User: The target is a DUF2188 domain-containing protein from Kribbella.

Target sequence: MADPVELTVVQVRDGDRWRGVAVIDGRNYPDRASFDQAVMDAFDTLAELRIPSQLATRDVTATEPPSQLPAWYDYRKTLAPKGAGETE

Starting nanobody, numbered sequentially along the chain: EVQLVESGGGVVQPGGSLRLSCAASGSISNVFFVAWYRQAPGKQRELVALILGEDYAASADSVKGRFTISRVNAKDTVYLQMNSLRPEDTALYYCYMKLEEGPSNTDYWGQGTLVTVSS

Structure prediction before any mutation:
Amino acid sequence: MADPVELTVVQVRDGDRWRGVAVIDGRNYPDRASFDQAVMDAFDTLAELRIPSQLATRDVTATEPPSQLPAWYDYRKTLAPKGAGETE
Amino acid sequence: EVQLVESGGGVVQPGGSLRLSCAASGSISNVFFVAWYRQAPGKQRELVALILGEDYAASADSVKGRFTISRVNAKDTVYLQMNSLRPEDTALYYCYMKLEEGPSNTDYWGQGTLVTVSS
Repeated sequence: MADPVELTVVQVRDGDRWRGVAVIDGRNYPDRASFDQAVMDAFDTLAELRIPSQLATRDVTATEPPSQLPAWYDYRKTLAPKGAGETE
Repeated sequence: EVQLVESGGGVVQPGGSLRLSCAASGSISNVFFVAWYRQAPGKQRELVALILGEDYAASADSVKGRFTISRVNAKDTVYLQMNSLRPEDTALYYCYMKLEEGPSNTDYWGQGTLVTVSS
């Protein structure tokens, strides 16, 4: 079983919705600290520009294809705990 | 290794325009975050505009509507179009890129290009 790493979608406020604007994929980082720093850098720079933003994080495996940003995004459904729902 | 080279700075009168360029020398891939920062004498460096991810662009309130950041992916080049320039825009402007690759500290800074707005 591949070790799970995290993937974070950076989201910004767009009217009544949250729009995903960047994918920070932990598979592209050599360790957890560098991944965390990239996430914090993105969030902090948006905050510096006073852009309402948030993070949506999930686990990802090495075999999963590169993630793509959805056109519209309800972040509440992407923060479900690992294994919280039905699995095959 | 990557080097960022800014150009396009100069002296311009209030109300004028300048276009700054930032070209990467060397191979870059997976550019996650590009930005322009500026620093006026005696002030802290401030973020002016950014592109996050593929195409999300934003700018600071102080320059909103006047400055536009853009990127041409085929040339690994980032631009800052500056219109309606004001004396308070006088500063050294720096290009910044963060890449998704390598061990860590994949931050690249240019040496800066000077913009002077005076009559």

Advisor: All the structures and binding outcomes here are computed, and none is measured.

User: What happens if the nanobody takes G to L at position 53, E to R at 54, Y to H at 56 and S to D at 104?

Advisor: This design is predicted to bind far worse than the start, which remains the incumbent. Originally, Y56 in CDR2 rests against the target's V12, V21 and I51, while the other changed residues only graze the surface. No reliable pose emerges afterward. Smaller, more polar histidine may suit that hydrophobic patch poorly, but its effect is not isolated.

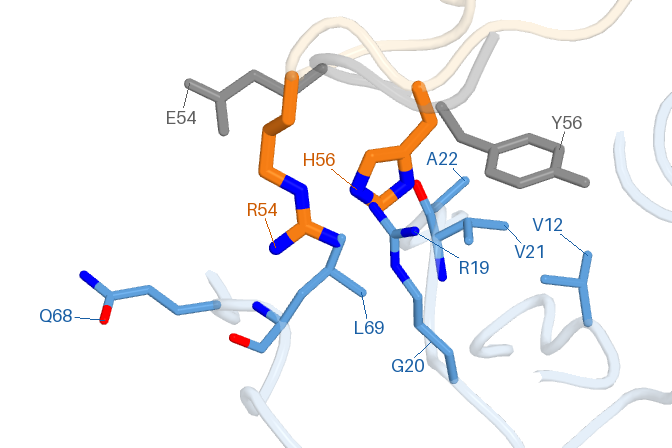
Y to H at 56 and E to R at 54 are overlaid on the incumbent's pose near target V12, R19 and V21, with old side chains gray, new ones orange and target residues blue. Each close-up shows one of several predicted models, with close polar atoms joined by dashes; the description keeps to bonds found in a majority of the models.

User: What about L to N at position 50?

Advisor: That is predicted to destabilize the complex greatly. L50 in CDR2 lies against T45 and L49 on a target helix, and with asparagine the nanobody cannot be placed reliably. A polar amide probably makes a poor substitute for leucine's nonpolar contact.

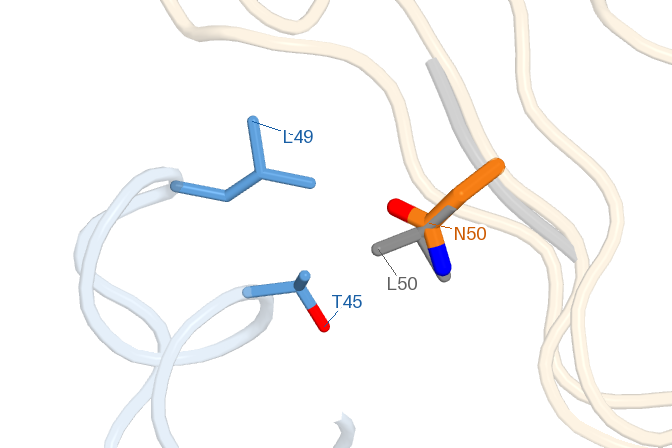
L to N at 50 is overlaid on the incumbent's pose beside target T45 and L49.

User: And L to P at position 52, G to A at 53, K to R at 98 and P to I at 103?

Advisor: Predicted binding is much worse. In the incumbent, L52 meets target V10, A22 and L46, and K98 in CDR3 forms a salt bridge with target D41. The new contacts are uncertain. Proline could remove hydrophobic packing and distort CDR2, though the other changes may contribute.

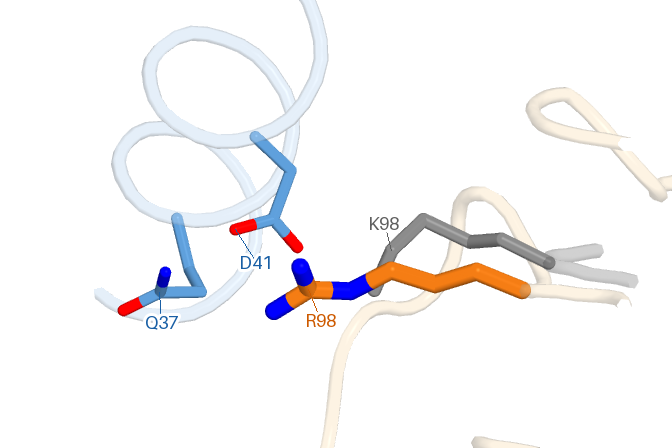
K to R at 98 is overlaid on the incumbent's pose near target Q37 and D41.

User: How about G to L at position 53, E to K at 100, G to W at 102 and S to Y at 104?

Advisor: These are predicted to destabilize the complex severely. The binder's E100 contacts target N28 and hydrogen-bonds to Y29, while the other positions only skim the target. Charge reversal or added bulk might disturb the loops, but there is no dependable new pose to check.

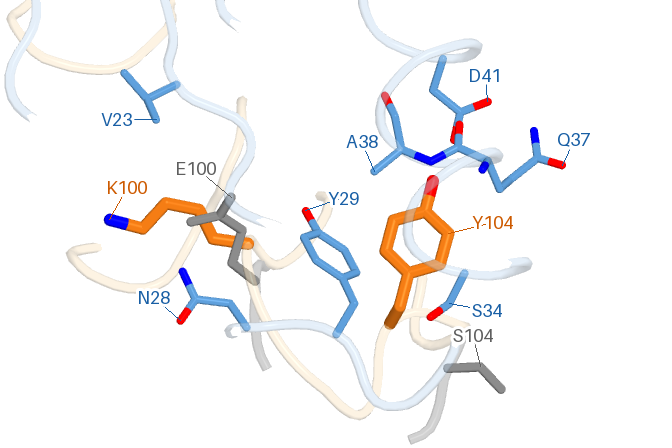
E to K at 100 and S to Y at 104 are overlaid on the incumbent's pose near target N28, Y29 and Q37.

User: What does A to M at position 58 do?

Advisor: The design is predicted to bind far worse. A58 in CDR2 just brushes target L49 and I51. Methionine may be too long for that spot in the original orientation, although the variant has no trustworthy pose to confirm crowding.

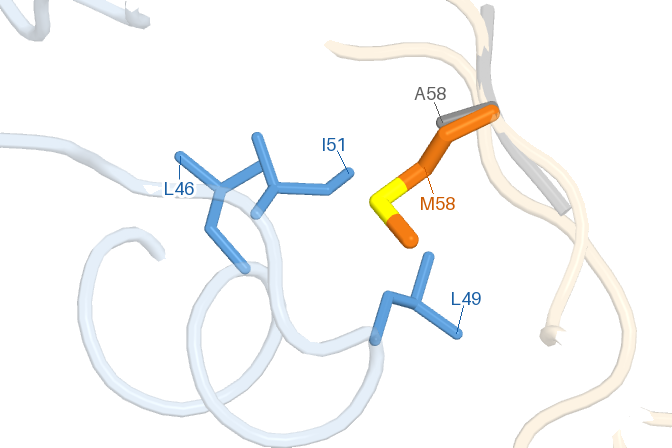
A to M at 58 is overlaid on the incumbent's pose beside target L46, L49 and I51.

User: What about L to I at position 50, Y to K at 56, S to M at 59 and G to W at 102?

Advisor: A large destabilization is predicted. The binder's L50 and Y56 both cover hydrophobic target surface, and where their replacements sit is unresolved. Putting charged lysine by target V12, V21 and I51 is one plausible cause.

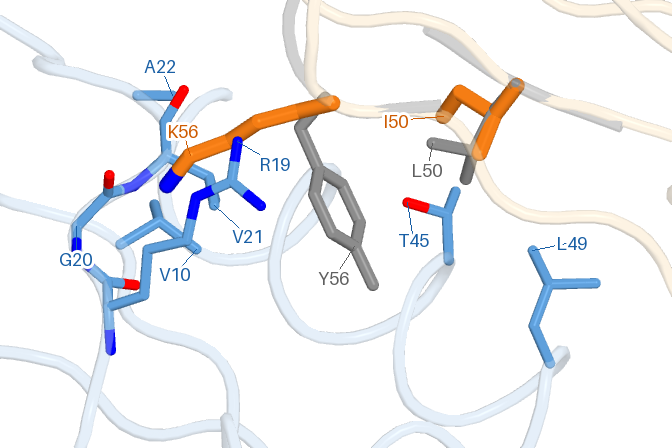
Y to K at 56 and L to I at 50 are overlaid on the incumbent's pose near target V21, T45 and L49.

User: And D to N at position 55?

Advisor: Predicted binding is about the same, so the start remains the incumbent. Neutral asparagine gives up this CDR2 residue's salt bridge to target R19. Elsewhere, the binder's D107 no longer sits near the like-charged target D41. Either the bridge matters little or the effects offset each other.

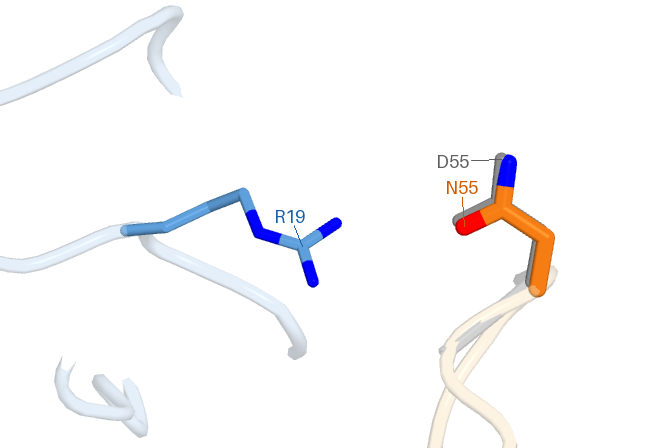
D to N at 55 is shown with target R19.

User: How about Y to M at position 56, A to M at 58, E to W at 100 and G to L at 102?

Advisor: This design is predicted to bind worse, and it adopts a different pose. The binder's M56 keeps target V12 but loses V21 and I51, the latter now met by binder M58. In CDR3, W100 and L102 leave the target's N28 to P30 stretch for its Y73 and Y75. The new hydrophobic side chains may favor another surface, with no net benefit.

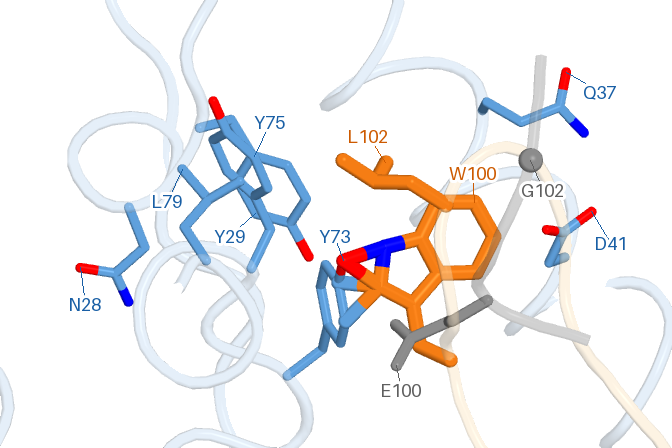
E to W at 100 and G to L at 102 are shown with target N28, Y29, Y73 and Y75.

User: What does F to I at position 33 do?

Advisor: It is predicted to stabilize the complex, and this design becomes the incumbent. F33 in CDR1 leans on target T45, whereas I33 sits against D41 and A42 on the same helix. The binder's E100 also gains a backbone hydrogen bond to target Y29, and its E101 reaches target N28. The compact, branched side chain probably fits the helix better and lets CDR3 settle.

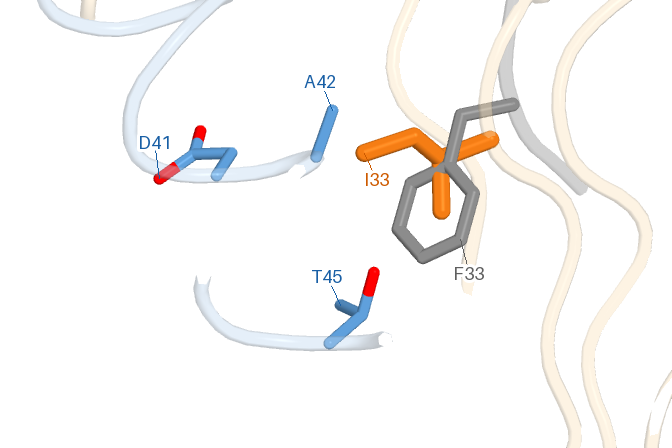
F to I at 33 is shown with target D41, A42 and T45.

User: What about L to P at position 50, L to F at 52, G to W at 53 and P to V at 103?

Advisor: The design is predicted to bind much worse than the I33 incumbent. The binder's P50 still meets target T45 and L49, its F52 trades target A22 for T45, and its W53 reaches target V23. However, binder I33 loses target D41, binder Y56 loses target L46, and framework L47 loses its backbone hydrogen bond to target E48. Proline and bulky rings in CDR2 may unseat the surrounding interface.

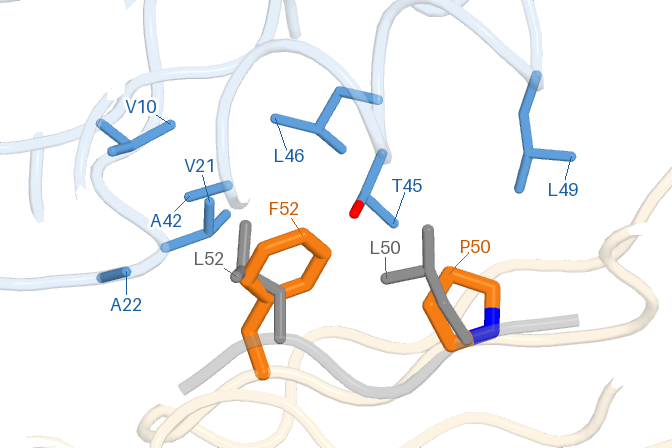
L to F at 52 and L to P at 50 are shown with target V21, A42, T45, L46 and L49.

User: And L to I at position 50, S to N at 59, S to G at 104 and D to G at 107?

Advisor: Predicted stability is essentially unchanged, so the incumbent stays. The binder's I50 keeps target L49 but loses T45, and G107 removes a negative charge near target D41. Binder N105 gains target Q37, while binder E101 loses target N28. Small gains and losses may cancel.

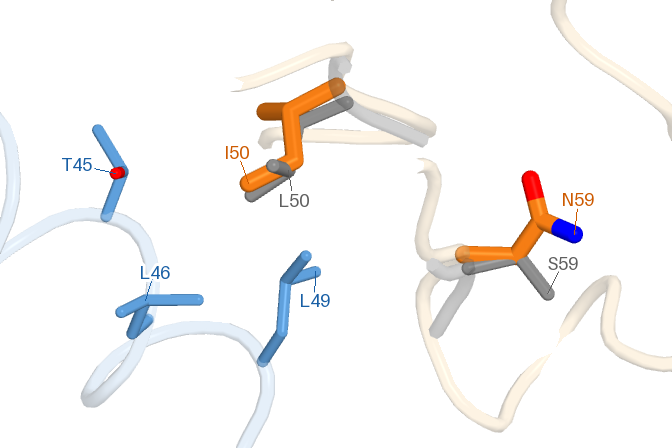
L to I at 50 and S to N at 59 are shown with target T45, L46 and L49.

User: How about Y to F at position 56, K to R at 98, E to N at 100 and D to K at 107?

Advisor: Together they are predicted to stabilize the complex, and all join I33 in the incumbent. The binder's F56 loses target R19 but keeps tyrosine's hydrophobic contacts. Its R98 preserves the salt bridge to target D41, and K107 turns a like-charge pairing with D41 into another bridge. Binder N100 hydrogen-bonds to target Y29 and the V23 backbone, while binder E101 gains a backbone hydrogen bond to Y29 and P103 meets target P30. Better charge matching is a likely contributor, though no change is isolated.

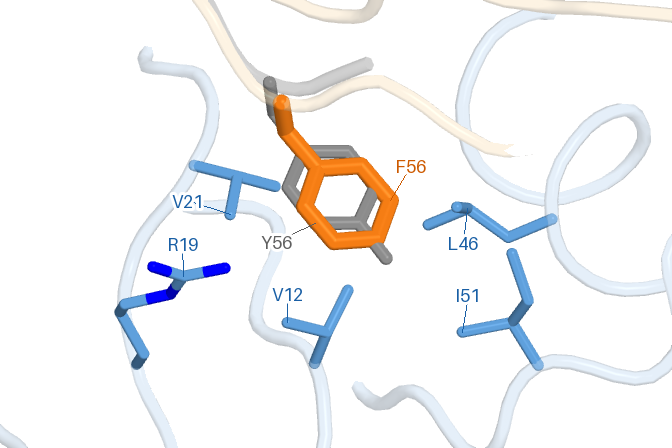
Y to F at 56 is shown with target V12, R19, V21, L46 and I51.

User: What happens with F to G at position 32, L to M at 50, R to T at 98 and G to S at 102?

Advisor: Far worse binding is predicted, with a shifted pose. Glycine loses the contacts of binder F32 with target I24, A38 and A42, and threonine cannot form the salt bridge to target D41. CDR3 also loses hydrogen bonds to target V23 and Y29. These losses apparently outweigh binder M50's added reach to target L46.

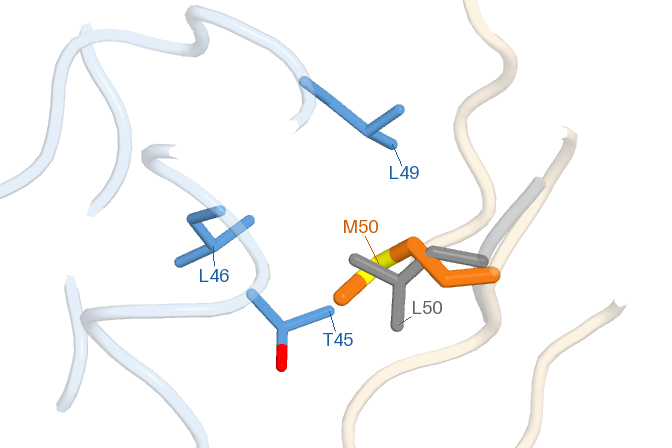
L to M at 50 is shown with target T45, L46 and L49.

User: And L to K at position 52, R to Y at 98, P to H at 103 and K to N at 107?

Advisor: That combination is predicted to destabilize the complex sharply, leaving no credible pose. It puts a charge where binder L52 nestles among target V21, A22, A42 and L46. It also removes the positive partners of target D41 and the proline against target P30. Any of these could hurt.

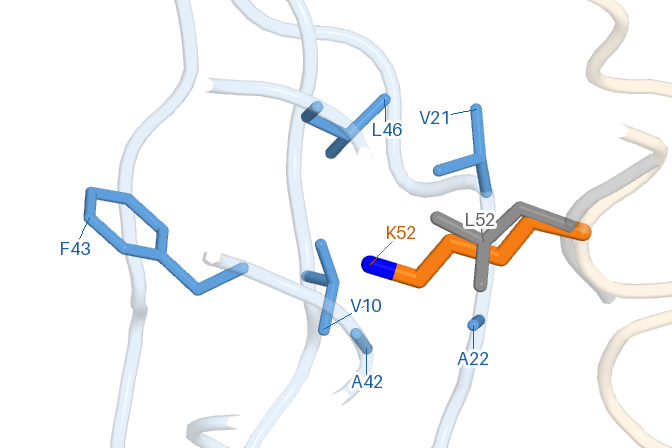
L to K at 52 is overlaid on the incumbent's pose among target V21, A22, A42 and L46.

User: What about V to A at position 31, F to L at 32, E to S at 54 and E to S at 101?

Advisor: This design is predicted to bind better and becomes the incumbent. The binder's L32 keeps target I24 and A38, though both it and I33 lose A42. Binder S101 retains the backbone hydrogen bond to target Y29 and adds contact with N28, which now bonds backbone to backbone with binder G102. Binder L52 gains target V10, while positions 31 and 54 stay peripheral. A closer CDR3 fit and less negative charge facing an acidic target may both help, but the credit belongs to the set.

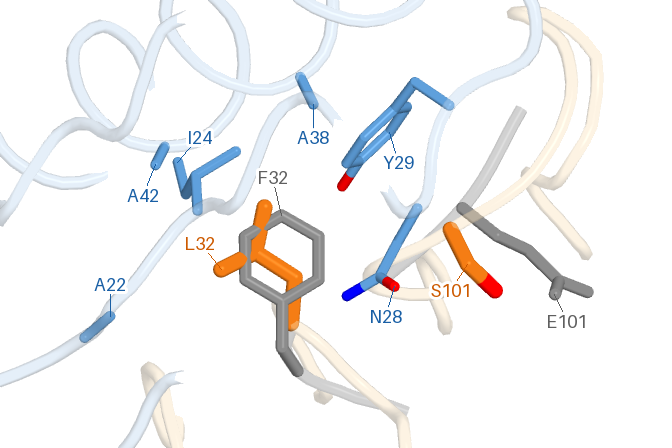
F to L at 32 and E to S at 101 are shown with target I24, N28, Y29 and A38.

User: What does P to R at position 103 do?

Advisor: Predicted binding stays about level, and the incumbent keeps proline. The binder's P103 rests on target P30, whereas arginine finds no lasting partner, suggesting that this contact contributes little.

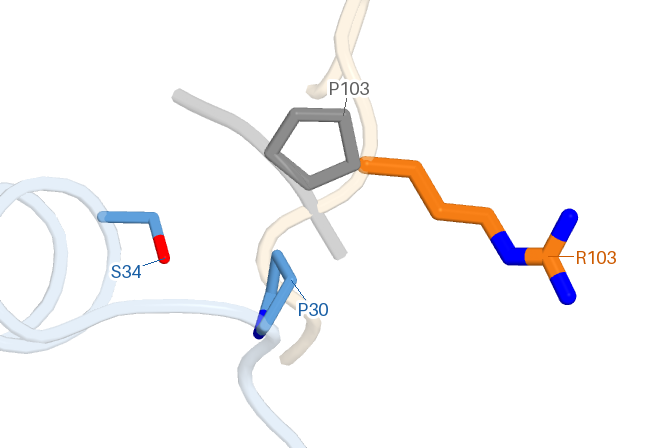
P to R at 103 is shown with target P30 and S34.

User: Which design is best overall, and what does this target want from a binder?

Advisor: The best is the incumbent carrying A31, L32, I33, S54, F56, R98, N100, S101 and K107: EVQLVESGGGVVQPGGSLRLSCAASGSISNALIVAWYRQAPGKQRELVALILGSDFAASADSVKGRFTISRVNAKDTVYLQMNSLRPEDTALYYCYMRLNSGPSNTKYWGQGTLVTVSS

It is predicted to bind far better than the start, with a confidently modelled interface.

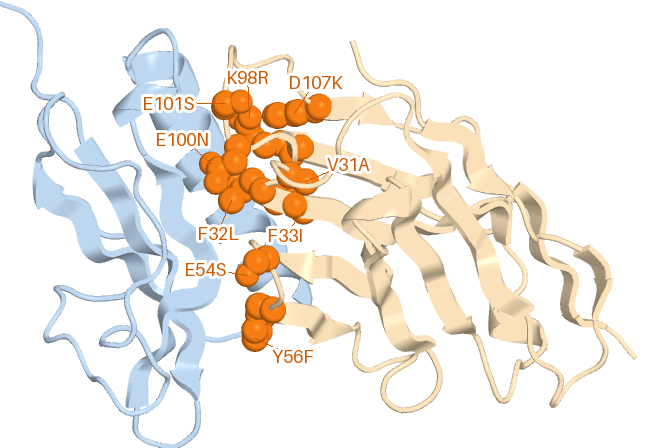
The whole final complex is shown with the target pale blue, the binder pale orange and side chains that differ from the start as orange spheres.

The predictions favor a hydrophobic center of moderately sized side chains. The binder's L32, I33, L47 and L50 line the target helix from A38 to L49, while its L52 and F56 span the gap between that helix and the strands bearing V10, V12 and V21. Isoleucine at 33 is the only gain shown by a lone change.

In CDR3, they favor positive side chains at 98 and 107 beside target D41, and small residues at 100 to 102 that hydrogen-bond to target V23, N28 and Y29, though this evidence comes from grouped changes. Binder positions 55 and 103 appear more tolerant.

They disfavor polar asparagine at 50 and long methionine at 58. Less certainly, they also argue against charges at 52 or 56, prolines or extra bulk in CDR2, stripping the side chain from 32, and leaving target D41 without a positive partner.